# Reading a minibinder's interface with a bacterial ribosomal protein

The starting design is a helical minibinder of 94 residues that rests mainly its fourth and fifth helices against its target, a bacterial ribosomal subunit interface protein. Every structure and binding effect described here is computed, and none has been measured.

Target sequence: MEIKYFAKNFQLTPQIEDYIDKKINKFLRLSKRILRARVELDFDPQFRDNKNFKVEIKLEVPGKDLCAVCQAKDLPLALDGVEKKMRAQLTDYKEKFIQKRRIKKEI

Starting binder: SEELKERLKNSAEFQDILKQAEKAAKILAKAVKEGSEELEAEAEQEMMQTVEKLVASGHVDIFFELIWEKFKEIDNPAFFRAYFIILYAVEQSQ

The predicted pose of the binder on its target:
């Protein structure tokens, strides 16, 4: 799966990329239909409540894009939050896909 | 330079830094599990001491690579979190 990274006010190292790559590639266990992933990482000291790190993940799947965003006091916490939100969306997407296949079979 | 990386991996300086980073990560894991502000402060102190040693070493990039080679095998998010906090603090000091 192709994963593109964009970082604002934050230096993305190969080690952090490797960690995020592993987390995103685990999404393929929920759905094999993921075409591409985009990861945006942002640091802004003006973000409220000292939640200065923001992570956004966008997954391209057939028919739509799935997007999750989280802010936290450090990048790993923000990433965990995005991961949880994305797993929920992929589970919902997978269930709707299975239901559509059942309808086609009955016709 | 794979030769330099291998020499530094076996150095007493790196082993001291690695042990301190591992200690910080373990205390952080316990702090999160127990909800302890006291343990979180202790982990922060260990992380900042690790930062000081890394900055003084002159081998920051290589040492972070070596630490990650160890930490990536540990299935505990506190290790990535400690790694990131140390890395970010080193970046801010430079």
């Amino acid at each position: 799966m192709e994963i593109k990274y964009f970082a604002k006010n934050f230096q993305l190292t190969p080690q952090i990329e490797d960690y995020i790559d592993k987390k995103i590639n685990k999404f393929l266990r929920l759905s094999k239909r993921i075409l591409r992933a985009r990861v945006e990482l942002d640091f802004d000291p003006q973000f409220r409540d000292n939640k200065n790190f923001k992570v956004e993940i966008k997954l391209e799947v057939p028919g739509k894009d799935l997007c999750a965003v989280c802010q936290a006091k450090d990048l790993p916490l923000a990433l965990d939050g995005v991961e949880k939100k994305m797993r929920a969306q992929l589970t919902d997407y997978k269930e709707k896909f299975i239901q559509k296949r059942r309808i086609k079979k009955e016709i | 330079s794979e030769e330099l990386k291998e020499r530094l991996k076996n150095s007493a300086e790196f082993q001291d830094i690695l042990k301190q980073a591992e200690k910080a990560a373990k205390i952080l894991a316990k702090a999160v599990k127990e909800g302890s502000e006291e343990l979180e402060a202790e982990a922060e102190q260990e992380m900042m001491q690790t930062v000081e040693k890394l900055v003084a070493s002159g081998h920051v990039d290589i040492f972070f690579e070596l630490i990650w080679e160890k930490f990536k095998e540990i299935d505990n998010p506190a290790f990535f979190r400690a790694y990131f906090i140390i890395l970010y603090a080193v970046e801010q000091s430079q």

On helix 4, the binder's Trp68 lies against target Gln15 and Tyr19. Helix 5 covers a largely hydrophobic target patch that includes Ile16, Phe53 and Pro76. Binder Glu40 and Arg81 form salt bridges with target Lys73 and Asp74, respectively. Each mutant is built on, and compared with, the current lead, initially this design.

## Around the hydrophobic patch

What happens on changing glutamate 65 to aspartate, at a helix 4 position that just grazes target Gln15?

Result: The mutant is a poorer predicted binder. Its placement is uncertain, and so faint an original contact does not explain the loss.

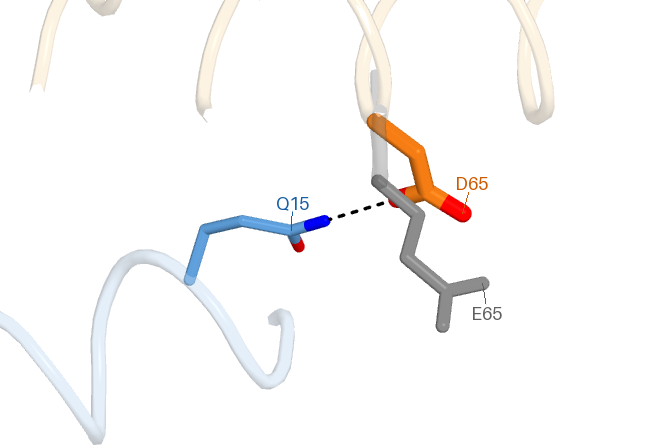
Glutamate 65 to aspartate beside target Gln15, with the old side chain gray, the new one orange and target residues blue. The close-ups each come from a single predicted structure, whose polar contacts are dashed; the description keeps to bonds found in a majority of the models.

Phe84, on binder helix 5, nestles among target Phe10, Ile16, Phe53, Asp74, Leu75 and Pro76. How does phenylalanine 84 to lysine fare?

Result: The modelled interaction gets far weaker, and no reliable pose emerges. Burying a charge among mostly nonpolar neighbours is probably costly.

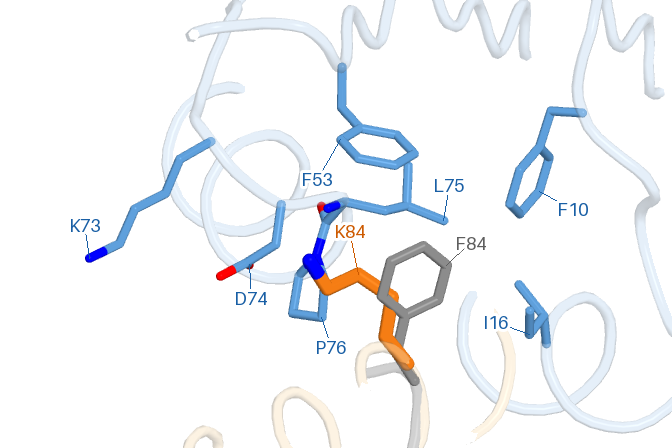
Phenylalanine 84 to lysine, overlaid on the earlier pose among target Phe10, Ile16, Phe53, Leu75 and Pro76.

Over on helix 2, binder Lys33 has no consistent partner on the target. What follows from reversing its charge, lysine 33 to glutamate?

Result: Predicted binding is about the same, and the lead keeps lysine. Glutamate also stays clear of the target, which likely explains the indifference.

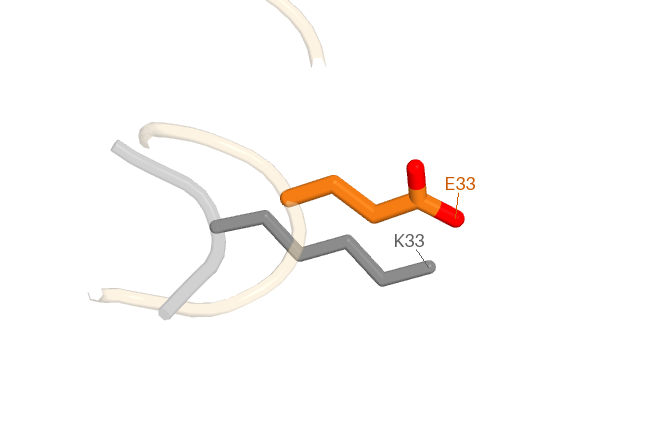
Lysine 33 to glutamate, with no target residue near enough to draw.

## Helix 4 against the target's helix

Binder Trp68 leans on target Gln15 and Tyr19. What does tryptophan 68 to histidine do?

Result: This mutant is predicted to bind more weakly. It cannot be placed with confidence, but histidine's smaller ring plausibly covers less of that surface.

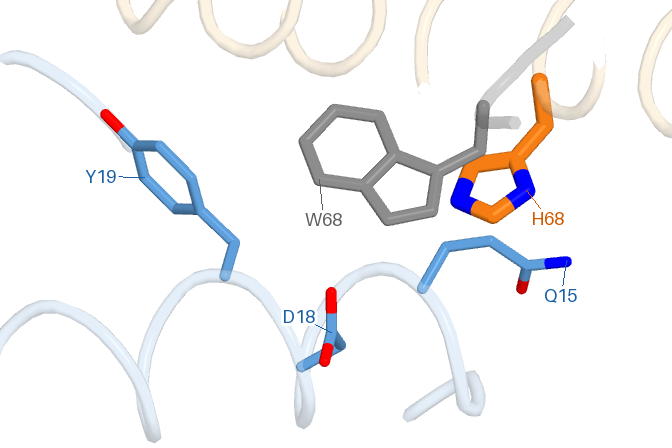
Tryptophan 68 to histidine near target Gln15, Asp18 and Tyr19.

And tryptophan 68 to leucine, facing the same target Gln15 and Tyr19?

Result: It scores far below the current lead, still the starting design. The pose is again unresolved. Hydrophobicity alone seems no substitute for a broad, flat ring.

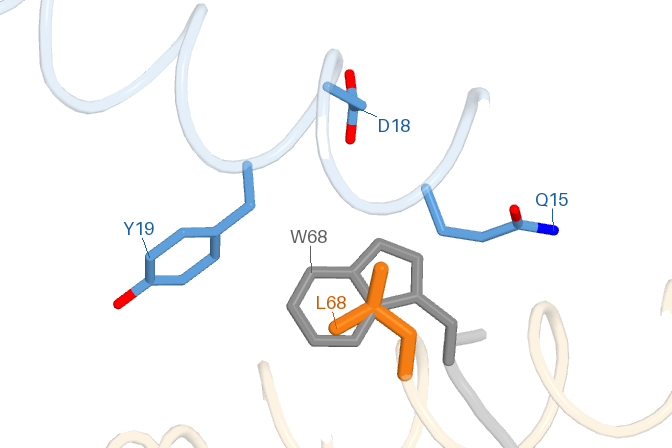
Tryptophan 68 to leucine near target Gln15, Asp18 and Tyr19.

## The target's loops and the binder's periphery

Near the end of helix 5, binder Glu91 only brushes Gln11 in a target loop. What comes of changing glutamate 91 to glutamine?

Result: The mutant is a far better predicted binder and becomes the current lead. Gln91 settles against target Gln11 and hydrogen bonds to its backbone. An amide can donate a hydrogen bond where a carboxylate cannot, which may account for the gain.

The pose also shifts. Binder Trp68 reaches target Ile16, binder Pro77 meets target Asp74, and binder Tyr83 hydrogen bonds to target Thr13, while both original salt bridges disappear.

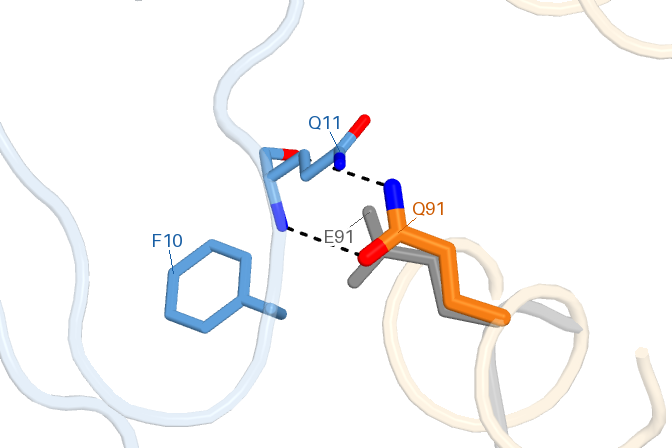
Glutamate 91 to glutamine beside target Phe10 and Gln11, with the old binder overlaid on the new pose.

In this pose, Arg81 on binder helix 5 rests on target Phe47. How does arginine 81 to aspartate compare?

Result: The modelled interaction gets weaker. Asp81 only skims target Phe43, Asn52, Phe53 and Lys73, and binder Tyr83 loses its hydrogen bond. Aspartate may be too short to pack as arginine does.

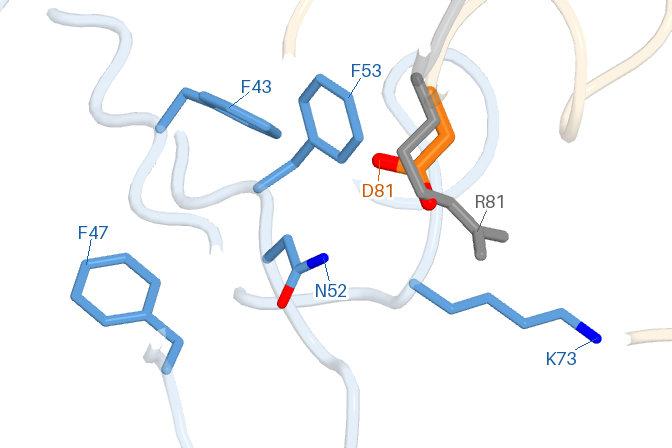
Arginine 81 to aspartate with target Phe43, Phe47, Asn52, Phe53 and Lys73.

Further along that helix, Leu87 touches target Phe10 and Thr13. What about leucine 87 to lysine?

Result: Predicted binding is much weaker, with no dependable pose. The likely cost is putting a charge where leucine offered nonpolar packing.

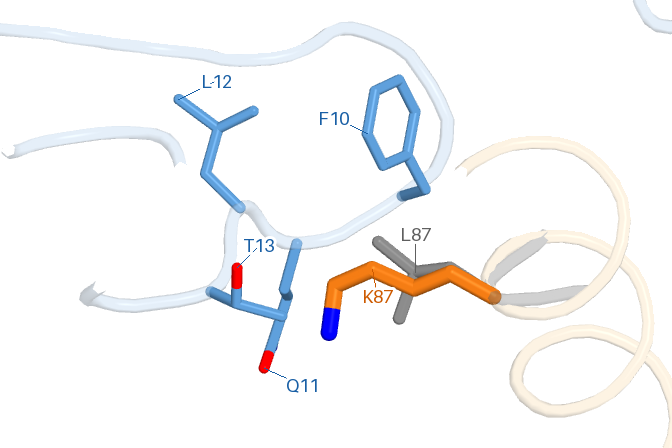
Leucine 87 to lysine, overlaid on the earlier pose beside target Phe10, Gln11, Leu12 and Thr13.

Gln45, on binder helix 3, makes no lasting target contact. Does changing glutamine 45 to arginine matter?

Result: The mutant scores about level with the current lead and is not kept. Arginine finds no steady partner either, and the few contact changes elsewhere have little apparent net effect.

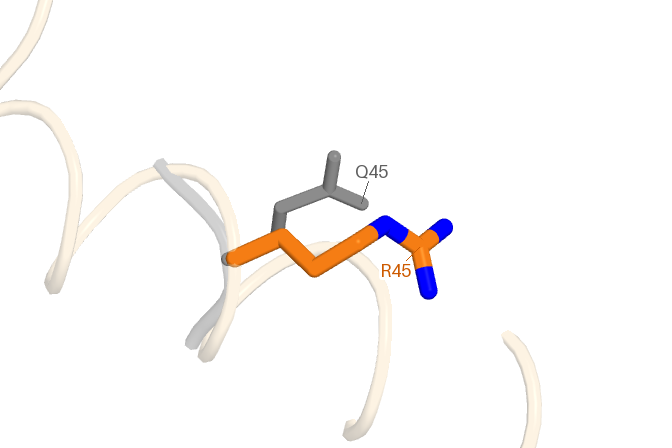
Glutamine 45 to arginine, with no target residue near enough to draw.

## The aromatic face of helix 5

Binder Phe80 sits against target Tyr19 and Pro76. What is the effect of phenylalanine 80 to histidine?

Result: This mutant is predicted to bind more tightly and takes over as the current lead. His80 keeps the Tyr19 contact but leaves Pro76. As the pose shifts, binder Glu40 regains its salt bridge with target Lys73, and binder Trp68 trades packing on target Ile16 for a hydrogen bond to Asp18. The benefit may come from this resettling more than from histidine's own contact.

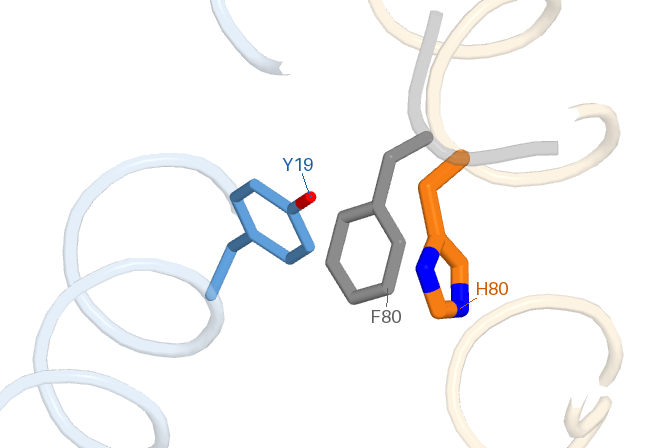
Phenylalanine 80 to histidine beside target Tyr19, with the old binder overlaid on the new pose.

Binder Phe84 now contacts target Gln15, Ile16, Tyr19, Leu75 and Pro76. Where does phenylalanine 84 to leucine land?

Result: It is a far poorer predicted binder. Leu84 touches target Ile16, Phe53 and Leu75 but misses Gln15, Tyr19 and Pro76. Together with the lysine mutant, this suggests the site needs aromatic bulk as well as hydrophobicity.

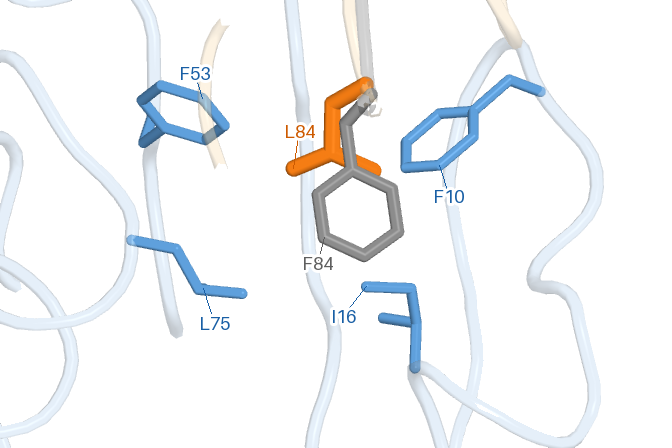
Phenylalanine 84 to leucine among target Phe10, Ile16, Phe53 and Leu75, with the old binder overlaid on the new pose.

Binder His80 lies on target Tyr19. What happens when its ring is removed by changing histidine 80 to alanine?

Result: The mutant scores below the current lead. Ala80 still touches Tyr19, but a methyl group presumably offers it less surface than a ring.

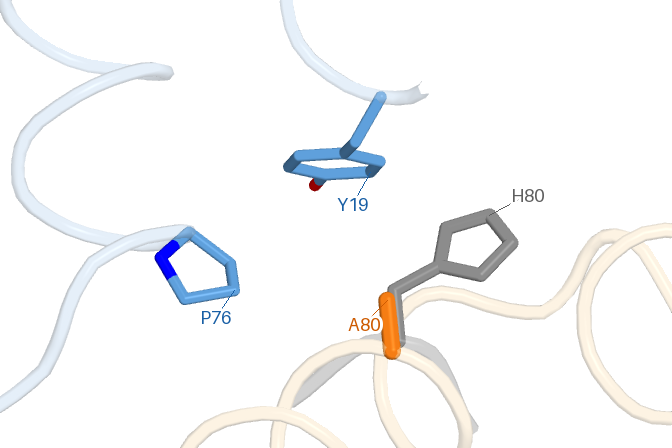
Histidine 80 to alanine near target Tyr19 and Pro76.

Binder Tyr83 presses against target Gln15. How does tyrosine 83 to phenylalanine turn out?

Result: The modelled interaction gets stronger, making this the current lead. Phe83 retains the Gln15 contact, and binder Leu87 picks up target Thr13. The tyrosine hydroxyl had already lost its hydrogen bond when His80 arrived, so removing it may avoid shielding an unpaired polar group from water.

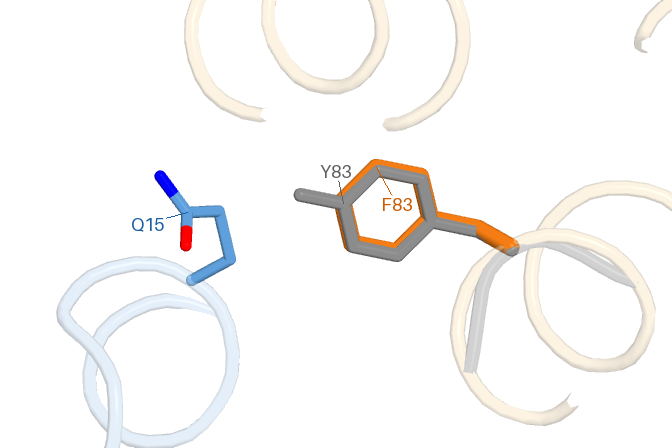
Tyrosine 83 to phenylalanine beside target Gln15.

## Helix 4 and its charged neighbours

Binder Lys72 sits close to another positive charge, target Lys22. What does lysine 72 to arginine change?

Result: Predicted binding hardly moves, so lysine stays. Arg72 forms a salt bridge with target Asp18 but remains near Lys22, where repulsion may limit any benefit.

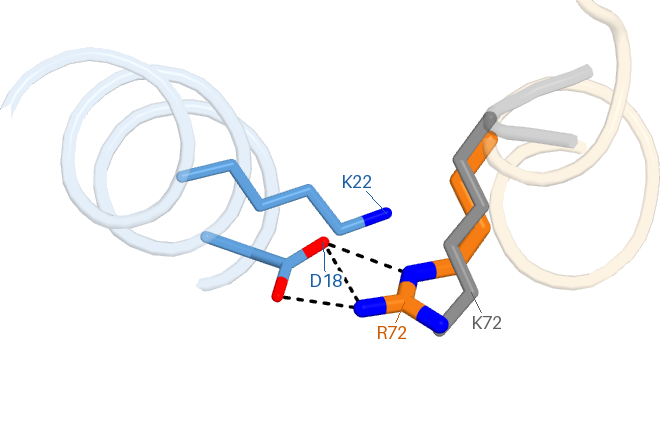
Lysine 72 to arginine near target Asp18 and Lys22.

What if that charge beside target Lys22 is removed, through lysine 72 to tryptophan?

Result: The mutant is predicted to bind far more weakly. Trp72 lies across target Asp18, Tyr19 and Lys22, and other new contacts appear. However, binder Trp68 loses its hydrogen bond, while binder His80 and Arg81 stop packing against target Tyr19 and Asp74, respectively. The bulky ring seems to displace more useful interactions.

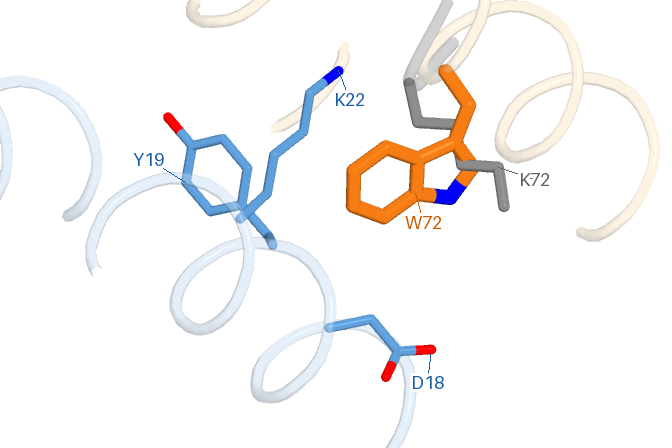
Lysine 72 to tryptophan near target Asp18, Tyr19 and Lys22.

In the current lead, Trp68 covers target Gln15 and Tyr19 and hydrogen bonds to Asp18. How does tryptophan 68 to asparagine fare?

Result: It scores far below the current lead. Asn68 holds no steady target contact. Although binder Gln91 gains a hydrogen bond to target Thr13, binder His80, Arg81 and Phe83 all lose some packing. Asparagine can donate hydrogen bonds too, but apparently lacks the necessary reach and surface.

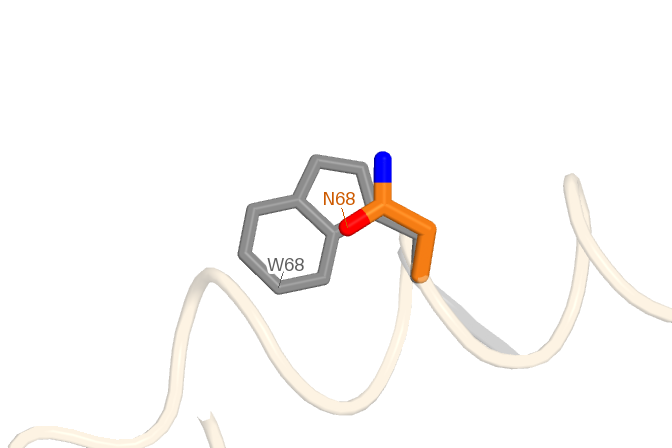
Tryptophan 68 to asparagine, with the old binder overlaid on the new pose and no target residue near enough to draw.

## The whole interface

The best design carries glutamate 91 to glutamine, phenylalanine 80 to histidine and tyrosine 83 to phenylalanine. It is a far better predicted binder than the start, and its interface is modelled with confidence.

Final binder: SEELKERLKNSAEFQDILKQAEKAAKILAKAVKEGSEELEAEAEQEMMQTVEKLVASGHVDIFFELIWEKFKEIDNPAFHRAFFIILYAVQQSQ

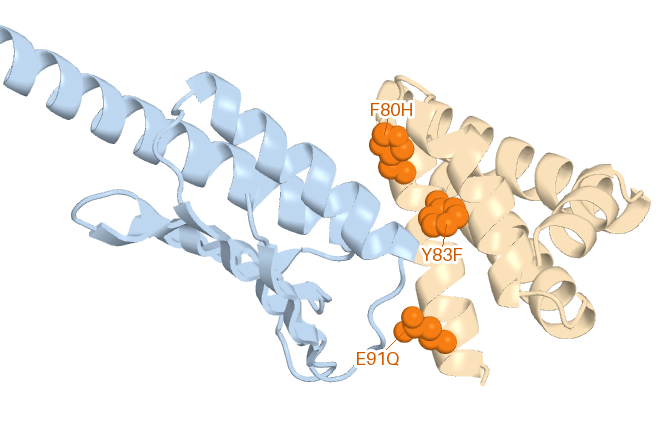
The final complex, with the target pale blue, the binder pale orange and side chains that differ from the start as orange spheres.

Against this target, the predictions favor a binder with large aromatic anchors: tryptophan at 68, over target Gln15 and Tyr19, and phenylalanine at 84, against target Ile16, Tyr19 and Pro76. Around them, they prefer nonpolar leucine at 87, phenylalanine over tyrosine at 83, histidine's compact ring at 80 and long arginine over aspartate at 81. At 91 they strongly favor a neutral amide that can hydrogen bond to the backbone of target Gln11.

The predictions argue against shrinking either anchor, placing lysine at 84 or 87, crowding position 72 with tryptophan or shortening Glu65. The charge changes at binder positions 33 and 45, away from the interface, make little predicted difference.